The starting design is a 94-residue helical minibinder that lays its fourth and fifth helices against its target, a bacterial PIN domain nuclease.

Target sequence: MNFMNDNWFIDTNILIYAYDKEAGSKHQIAKEIITQCWEQRIGVISVQVLCEFFVRVTRVSSIIIDVEEAESIVHNLIMNWRVIYPDSILVMEAIQGWRKHQFSFWDAFIWASAKKARTQRLYSEDFQHKQIVEGVQFVNPFIAGNEGIICG

Starting design: SNEEAARKISSAADKAFFFEVMRRGEKEEEKAKEKGNEKDVRIVERILRLARSLASEGSALSISRLRLTLREFEKAIEEGNVRAAIFFIYLYEP

The two are predicted to dock like this:
Amino acid sequence: MNFMNDNWFIDTNILIYAYDKEAGSKHQIAKEIITQCWEQRIGVISVQVLCEFFVRVTRVSSIIIDVEEAESIVHNLIMNWRVIYPDSILVMEAIQGWRKHQFSFWDAFIWASAKKARTQRLYSEDFQHKQIVEGVQFVNPFIAGNEGIICG
Amino acid sequence: SNEEAARKISSAADKAFFFEVMRRGEKEEEKAKEKGNEKDVRIVERILRLARSLASEGSALSISRLRLTLREFEKAIEEGNVRAAIFFIYLYEP
Repeated sequence: MNFMNDNWFIDTNILIYAYDKEAGSKHQIAKEIITQCWEQRIGVISVQVLCEFFVRVTRVSSIIIDVEEAESIVHNLIMNWRVIYPDSILVMEAIQGWRKHQFSFWDAFIWASAKKARTQRLYSEDFQHKQIVEGVQFVNPFIAGNEGIICG
Repeated sequence: SNEEAARKISSAADKAFFFEVMRRGEKEEEKAKEKGNEKDVRIVERILRLARSLASEGSALSISRLRLTLREFEKAIEEGNVRAAIFFIYLYEP
């Protein structure tokens, strides 16, 4: 049954672009990714992503969302998307990723979360497009000619 | 008007769904006004305006976003939590 479409782990920058009306084509692409995650119920995020999103949309002047409304957006994600929670094993995975794969530490933490989620795709601007690291494929949807954001 | 906004909706099913959810939303707006719940009034006004905008644009992409917005707004009404619609307002409002 079930089919075959993977769940998509969504990094903070994708969520930010979905709400950043000044980001041009990145804004439009990110909205389509979020729309697809919602329609197909395939979106996965982590506690780190939720926290970073909240801070950026309530404090960064280019994307100011009222605190109460930002809380409602975060609550809606929590209630409807799969959320990955950190634990001590995840911390050790992130340290190992930082050492082995030369990610920055916080990128290593995002990668480790996607790995814990068993998601095959991690959507992010910050990783090398199409690289696969320990079962996680990075997708940068903003690279020209990237058709991998199309739902199926 | 809702009728004007719906002119570009080609699917009879989508058009019927649009009118039904708009009707429910308008009743929810009236209910919120009667209770003095200004926050809910404002949220419902914004989502109804968004839905009209998406419908009147009429592209396949716009209709896909409309369908999702209407589905989730109807769910929000049924659950007594119209604030859930804020997600879609911020995501799709121009």

The binder's Ile86, Phe87, Phe88, Tyr90 and Leu91, all on helix 5, cover a largely nonpolar patch that includes target Tyr19, Ile34, Trp38 and Ile73. Helix 4 runs past target Trp38 and Glu39, while Lys39 and Arg46 on helix 3 form salt bridges with target Glu68 and Glu69. All structures here, and all verdicts on whether binding rises, falls or holds, are computed rather than measured.

Each round makes substitutions in the incumbent, the best binder so far, and is compared with it. Residues belong to the binder unless marked as the target's.

## Round 1

Problem: Categorise Phe88→Ser/Tyr92→Arg: predicted to enhance, reduce or preserve affinity.

Solution: Predicted affinity is greatly reduced, and the starting design stays. Phe88 rests against target Trp38 and Tyr92 hydrogen-bonds to target Thr35, but the variant cannot be placed reliably. Removing both aromatic rings plausibly undermines the binding face of helix 5.

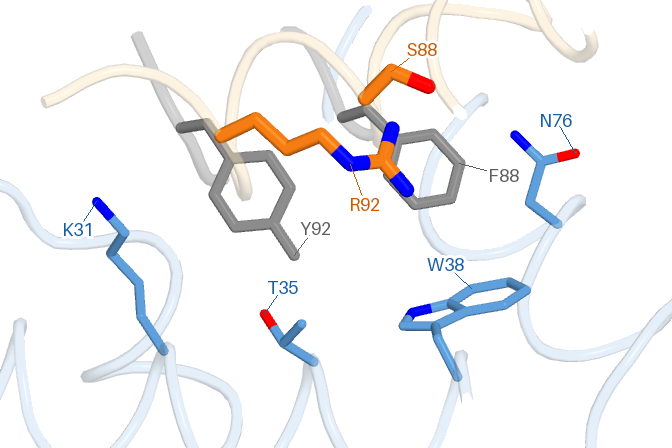
Phe88→Ser/Tyr92→Arg near target Thr35 and Trp38, with old side chains gray, new ones orange and target residues blue. Only one of the repeated predictions is pictured each time, with dashes for its possible hydrogen bonds; the description keeps to bonds found in a majority of the models.

## Round 2

Problem: Choose one label for the modelled effect of Ser64→Arg/Pro94→Asp: beneficial, detrimental or neutral.

Solution: Beneficial in the model; this becomes the incumbent. On helix 4, Ser64 hydrogen-bonds to target Glu39, whereas the longer, positive arginine forms salt bridges with both target Glu32 and Glu39. Arg65 also pairs with target Glu32. Terminal Asp94 keeps proline's backbone hydrogen bond to target Lys21, so the new charge pairs are the likelier explanation.

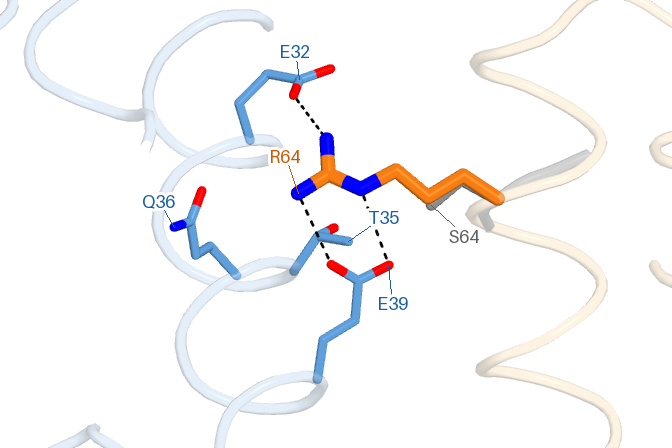
Ser64→Arg beside target Glu32 and Glu39.

## Round 3

Problem: Summarise the expected binding consequence of Arg64→Lys/Phe88→Trp.

Solution: Essentially unaltered binding is expected, so the incumbent stays. Lysine keeps the salt bridges to target Glu32 and Glu39, and tryptophan lies against target Trp38 as phenylalanine does. These sites seem to accept a similar charge and a similar ring.

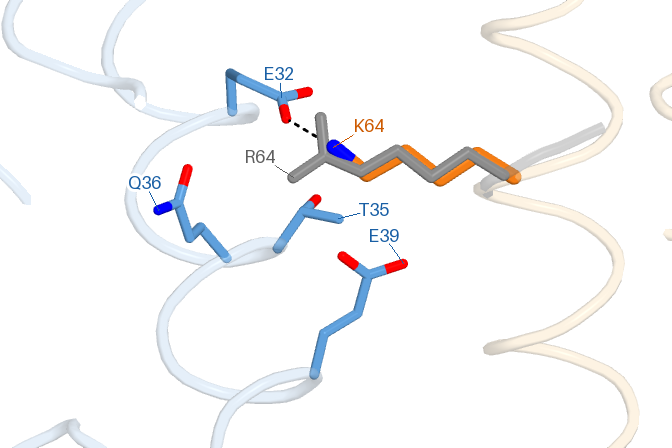
Arg64→Lys beside target Glu32 and Glu39.

## Round 4

Problem: Is Lys39→Glu/Leu61→Val predicted to be deleterious to binding?

Solution: Yes, the prediction is strongly deleterious, and the pair is dropped. Reversing the charge of Lys39 removes its salt bridge to target Glu68 and probably introduces repulsion. Leu61 only grazes target Glu32, and valine makes no lasting contact, though its share of the loss is unknown.

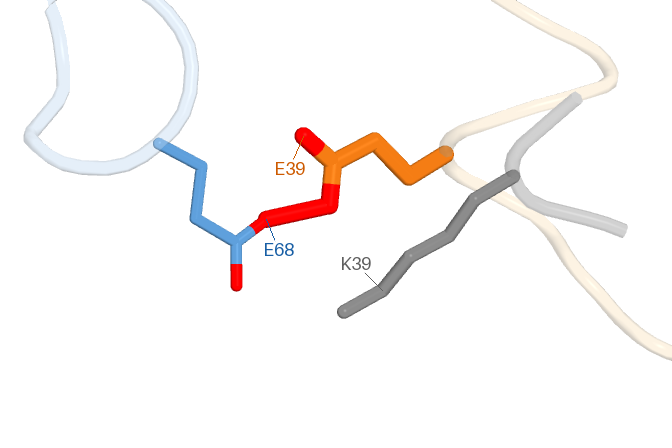
Lys39→Glu facing target Glu68.

## Round 5

Problem: Categorise Phe87→Met/Leu91→Ser: computed to enhance, reduce or preserve affinity.

Solution: Computed affinity falls steeply, and the incumbent holds. Phe87 nestles among target Ile34, Trp38, Ile73, Asn76 and Leu77, and Leu91 meets target Ala18, Tyr19 and Ile34. The variant has no dependable docking arrangement, perhaps because too much nonpolar surface disappears at once.

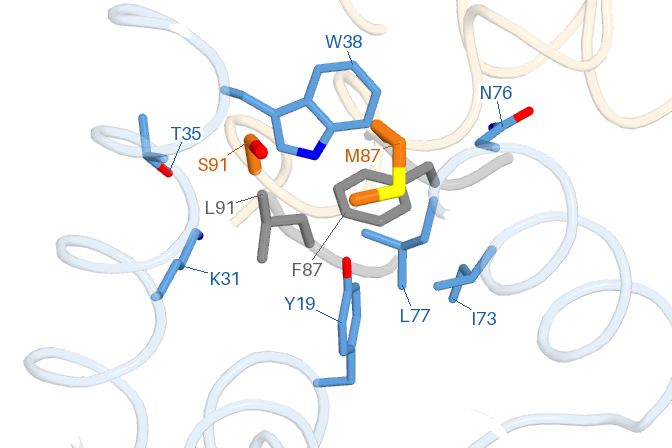
Phe87→Met/Leu91→Ser among target Tyr19, Trp38 and Ile73.

## Round 6

Problem: Choose one label for Arg65→Tyr/Arg71→Lys: beneficial, detrimental or neutral.

Solution: Beneficial, by prediction, and both substitutions carry forward. Arg65 pairs with target Glu32 but sits near the like charge of target Lys31; tyrosine instead leans on target Thr35, which may trade repulsion for packing. Lys71 loses arginine's hydrogen bond to the target Trp38 backbone and stays near target Arg41, which now forms a salt bridge with the binder's Glu72.

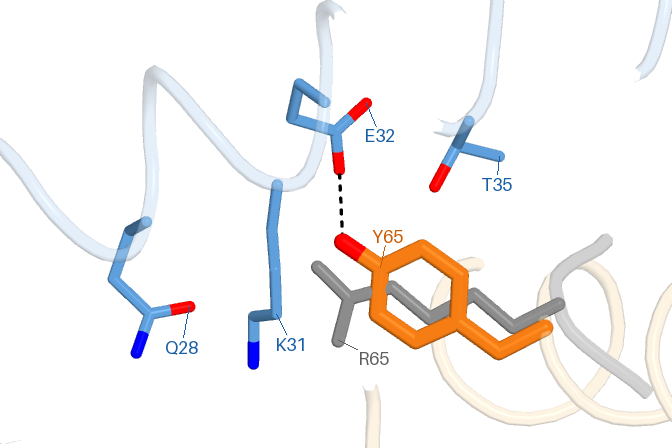
Arg65→Tyr near target Lys31, Glu32 and Thr35.

## Round 7

Problem: Summarise the modelled binding consequence of Phe87→Tyr/Glu93→Arg.

Solution: Modelled binding is reduced, so neither is kept. Tyr87 adds hydrogen bonds to target Tyr19 and Trp38 but leaves target Ile34. In the tail, Arg93 bonds to the target backbone at Tyr19 and Ile63, replacing a backbone bond to target Lys21, whose positive charge it now approaches. That repulsion, or burying a hydroxyl, may outweigh the new bonds.

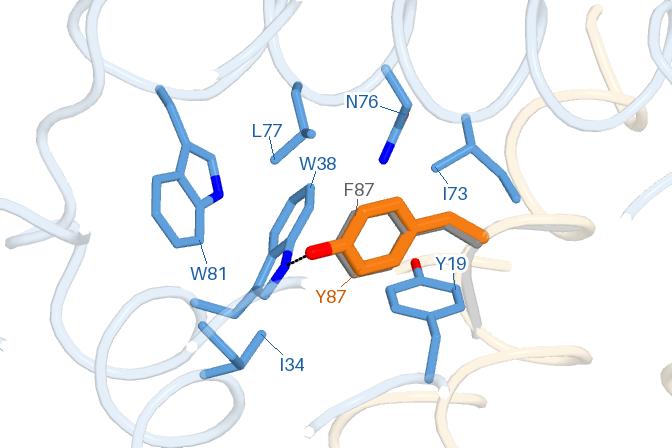
Phe87→Tyr among target Tyr19, Ile34 and Trp38.

## Round 8

Problem: Is Arg46→Lys/Tyr65→Arg expected to be deleterious to binding?

Solution: Yes, weaker binding is expected, and the incumbent remains. Lys46 keeps the charge but scarcely reaches target Glu69, so the salt bridge seems to need arginine's length. Arg65 gives up packing on target Thr35 and returns to its mixed surroundings, paired with target Glu32 but close to target Lys31.

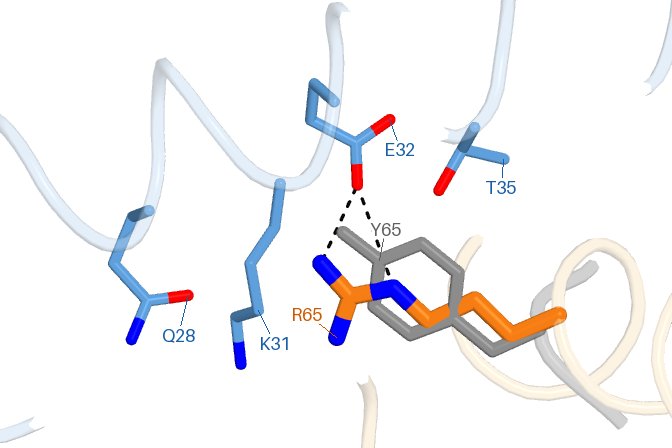
Tyr65→Arg near target Lys31, Glu32 and Thr35.

## Round 9

Problem: Categorise Lys39→Glu/Glu72→Gly: affinity-enhancing, affinity-reducing or affinity-neutral in the model.

Solution: Affinity-reducing in the model; the pair is discarded. The salt bridge to target Glu68 disappears again. Glycine cannot replace Glu72's packing on target Trp38 or its pairing with target Arg41, and may loosen helix 4. The contacts do not explain why this loss is milder than in round 4.

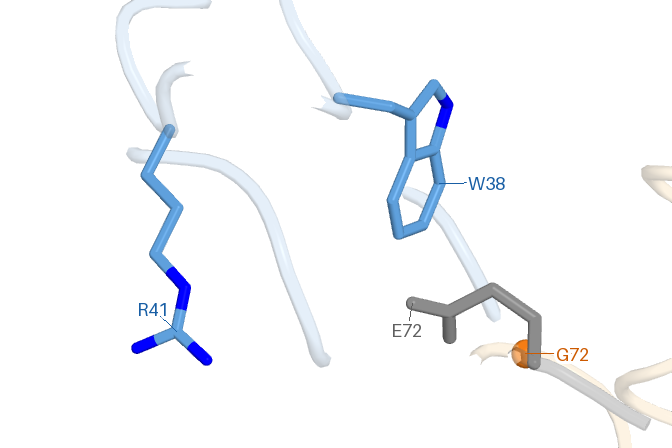
Glu72→Gly beside target Trp38 and Arg41.

## Round 10

Problem: Choose one label for Arg64→Ser/Tyr92→Phe: beneficial, detrimental or neutral.

Solution: Predicted to be highly detrimental, leaving the incumbent in place. Serine forfeits the salt bridges to target Glu32 and Glu39, while phenylalanine lacks the hydroxyl that bonds to target Thr35. Both new side chains only brush the target, so either could contribute.

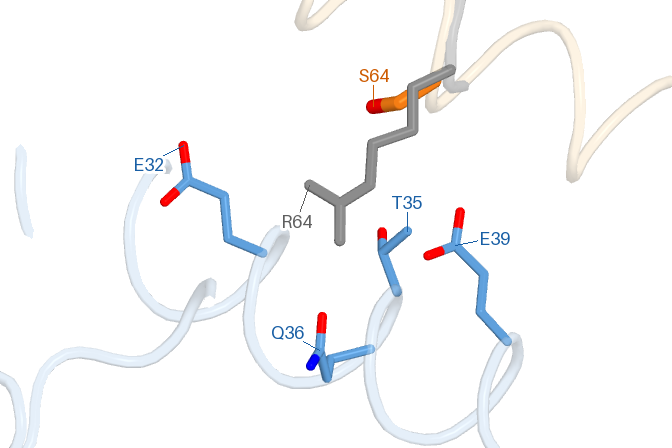
Arg64→Ser beside target Glu32 and Glu39.

## Round 11

Problem: Summarise the computed binding consequence of Glu3→Ala/Ala84→Asn.

Solution: Computed binding is reduced, and the variant is set aside. Position 3, on helix 1, has no stable target contact either way. Asn84 turns a glancing contact with target Asn76 into a backbone hydrogen bond, while Leu68 slips off target Thr35. These changes offer no clear explanation.

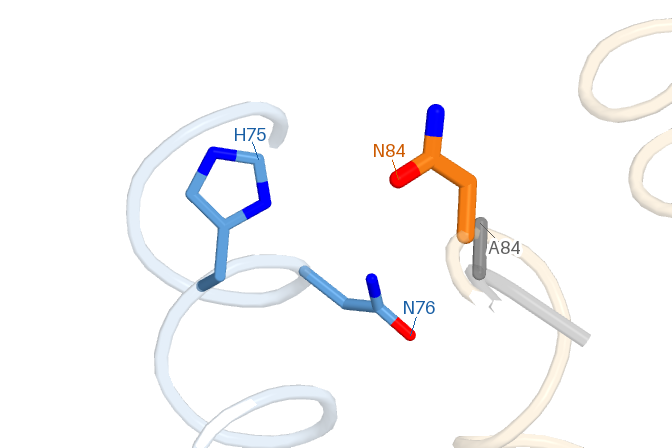
Ala84→Asn near target His75 and Asn76.

## Round 12

Problem: Is Phe87→Arg/Asp94→Glu deleterious to modelled binding?

Solution: Yes, severely so in the model, and the incumbent stands. Arg87 hydrogen-bonds to target Asn76 but loses target Ile34 and Leu77, while Glu72 and Phe88 both come away from target Trp38. A bulky charged group probably disrupts this nonpolar patch, despite Glu94's new salt bridge to target Lys31.

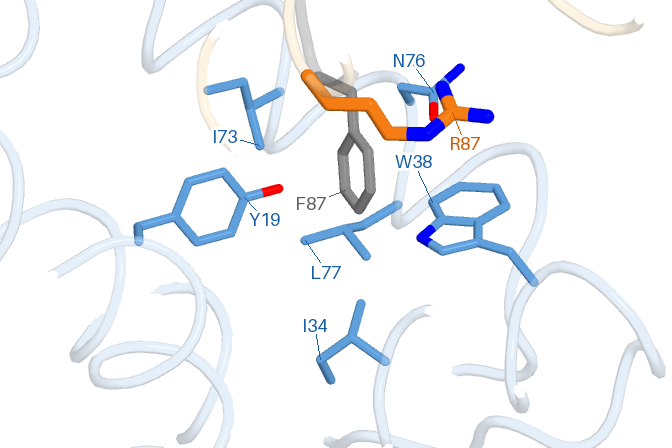
Phe87→Arg among target Trp38, Ile73 and Asn76.

## Round 13

Problem: Categorise Arg46→Ser/Tyr65→Glu: expected to enhance, reduce or preserve affinity.

Solution: A large reduction is expected, so neither is retained. The substitutions remove the arginine paired with target Glu69 and the ring resting on target Thr35. No trustworthy complex emerges, so repulsion between Glu65 and target Glu32 is only a possibility.

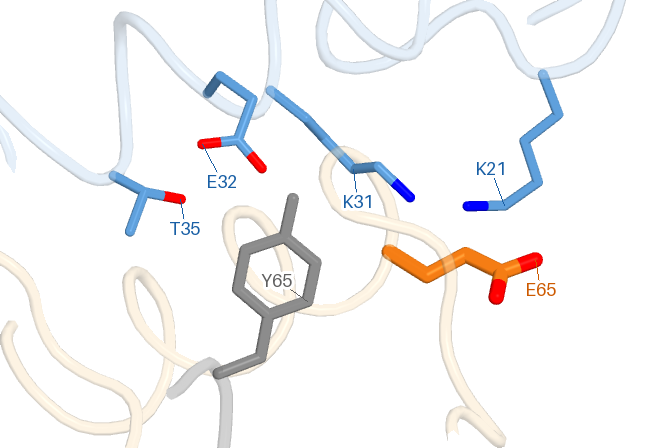
Tyr65→Glu overlaid on the incumbent's pose, near target Lys31, Glu32 and Thr35.

## Round 14

Problem: Choose one label for Leu61→Met/Ile86→Arg: beneficial, detrimental or neutral.

Solution: Very detrimental, as computed; the incumbent is unchanged. Met61 gains packing on target Glu32. Arg86 pairs with target Glu68 but abandons isoleucine's fit against target Glu69, Ser72 and Ile73. The links from Arg46 to target Glu69 and Lys75 to target Asn80 also vanish, suggesting that the new salt bridge costs more than it supplies.

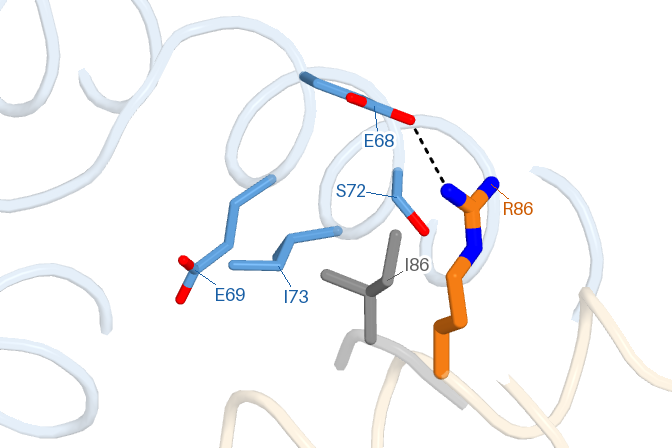
Ile86→Arg near target Glu68, Glu69, Ser72 and Ile73.

## Round 15

Problem: Summarise the predicted binding consequence of Arg46→Phe/Phe88→Ala.

Solution: Much weaker binding is predicted, and the pair is dropped. Phenylalanine cannot form a salt bridge with target Glu69, and alanine offers little surface to target Trp38. The variant's placement is uncertain, as in round 1, where position 88 also loses its ring.

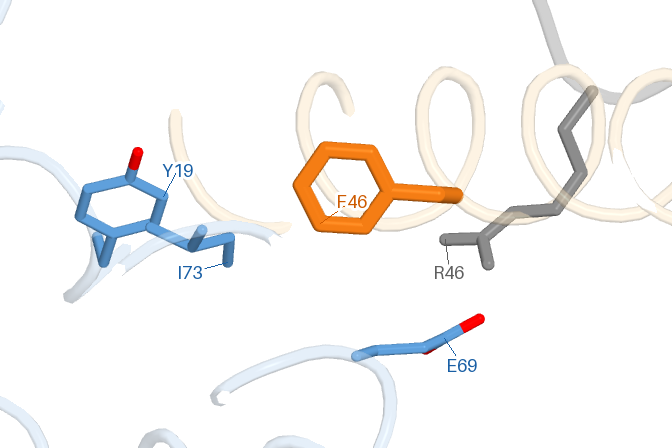
Arg46→Phe overlaid on the incumbent's pose, near target Tyr19, Glu69 and Ile73.

## Round 16

Problem: Is Arg64→Ser/Tyr65→Glu computed to be deleterious to binding?

Solution: Yes, the computed loss is large, and the incumbent stays. Arg64's bridges to target Glu32 and Glu39 and Tyr65's contact with target Thr35 give way to no well-defined binding mode. Making helix 4 more negative probably mismatches this acidic stretch of the target.

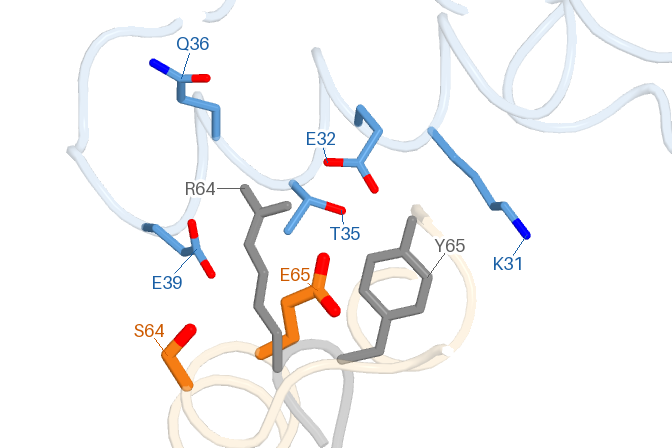
Arg64→Ser/Tyr65→Glu overlaid on the incumbent's pose, near target Glu32, Thr35 and Glu39.

## Round 17

Problem: Categorise Glu72→Ile/Leu91→Ile: predicted to enhance, reduce or preserve affinity.

Solution: Predicted affinity drops sharply, so neither is kept. Ile72 still touches target Trp38 but cannot pair with target Arg41. Ile91 loses target Ala18 and Ile34 while gaining target Tyr19, and neighbouring Tyr90 leaves target Ile73. Branching closer to the backbone may shift helix 5, though the lost charge pair could also matter.

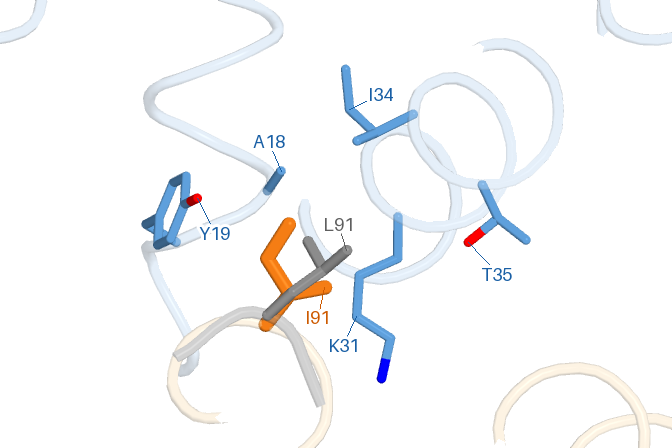
Leu91→Ile among target Ala18, Tyr19 and Ile34.

## Round 18

Problem: Choose one label for Leu61→Arg/Phe87→Ser: beneficial, detrimental or neutral.

Solution: Beneficial in the model, giving a new incumbent. Arg61 turns a marginal contact with target Glu32 into a salt bridge, and Arg64 and Tyr65 gain packing nearby. Ser87 surrenders phenylalanine's broad nonpolar contacts but hydrogen-bonds to target Asn76, as does the Ala84 backbone. Serine may help, or its cost may simply be outweighed by Arg61.

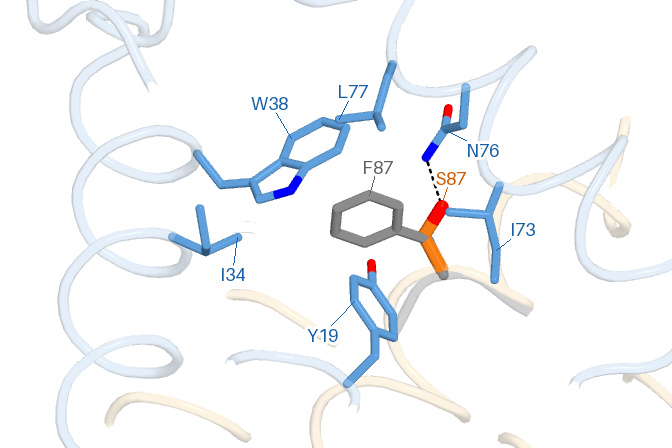
Phe87→Ser among target Trp38, Ile73 and Asn76.

## What the predictions favor

The round 18 design is the best overall, predicted to bind far better than the start. It carries Leu61→Arg/Ser64→Arg/Arg65→Tyr/Arg71→Lys/Phe87→Ser/Pro94→Asp.

Final design: SNEEAARKISSAADKAFFFEVMRRGEKEEEKAKEKGNEKDVRIVERILRLARSLASEGSARSIRYLRLTLKEFEKAIEEGNVRAAISFIYLYED

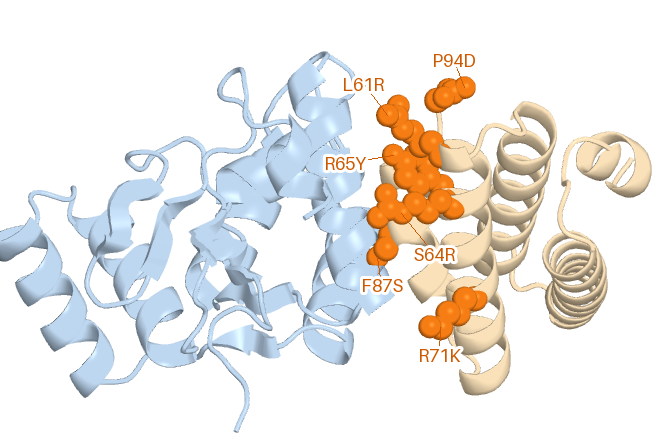
The whole final complex, with the target pale blue, the binder pale orange and side chains that differ from the start as orange spheres.

Because substitutions come in pairs, preferences at single positions are inferences. The predictions favor positive side chains facing the target's glutamates: Lys39 for target Glu68, Arg46 for target Glu69, Arg61 for target Glu32, and arginine or lysine at 64 between target Glu32 and Glu39. They also favor Tyr65 and Tyr92 at target Thr35, Glu72 and an aromatic ring at 88 against target Trp38, and Ile86 and Leu91 on the nonpolar patch. Leu68 and Tyr90 add packing but are never varied.

Position 87 can hold phenylalanine or, at least alongside Arg61, a small serine, whereas the variants with methionine, tyrosine or arginine there fare worse. The predictions argue against acidic residues at 39 or 65, arginine at 86, small side chains at 88, and shrinking or reshaping Leu91.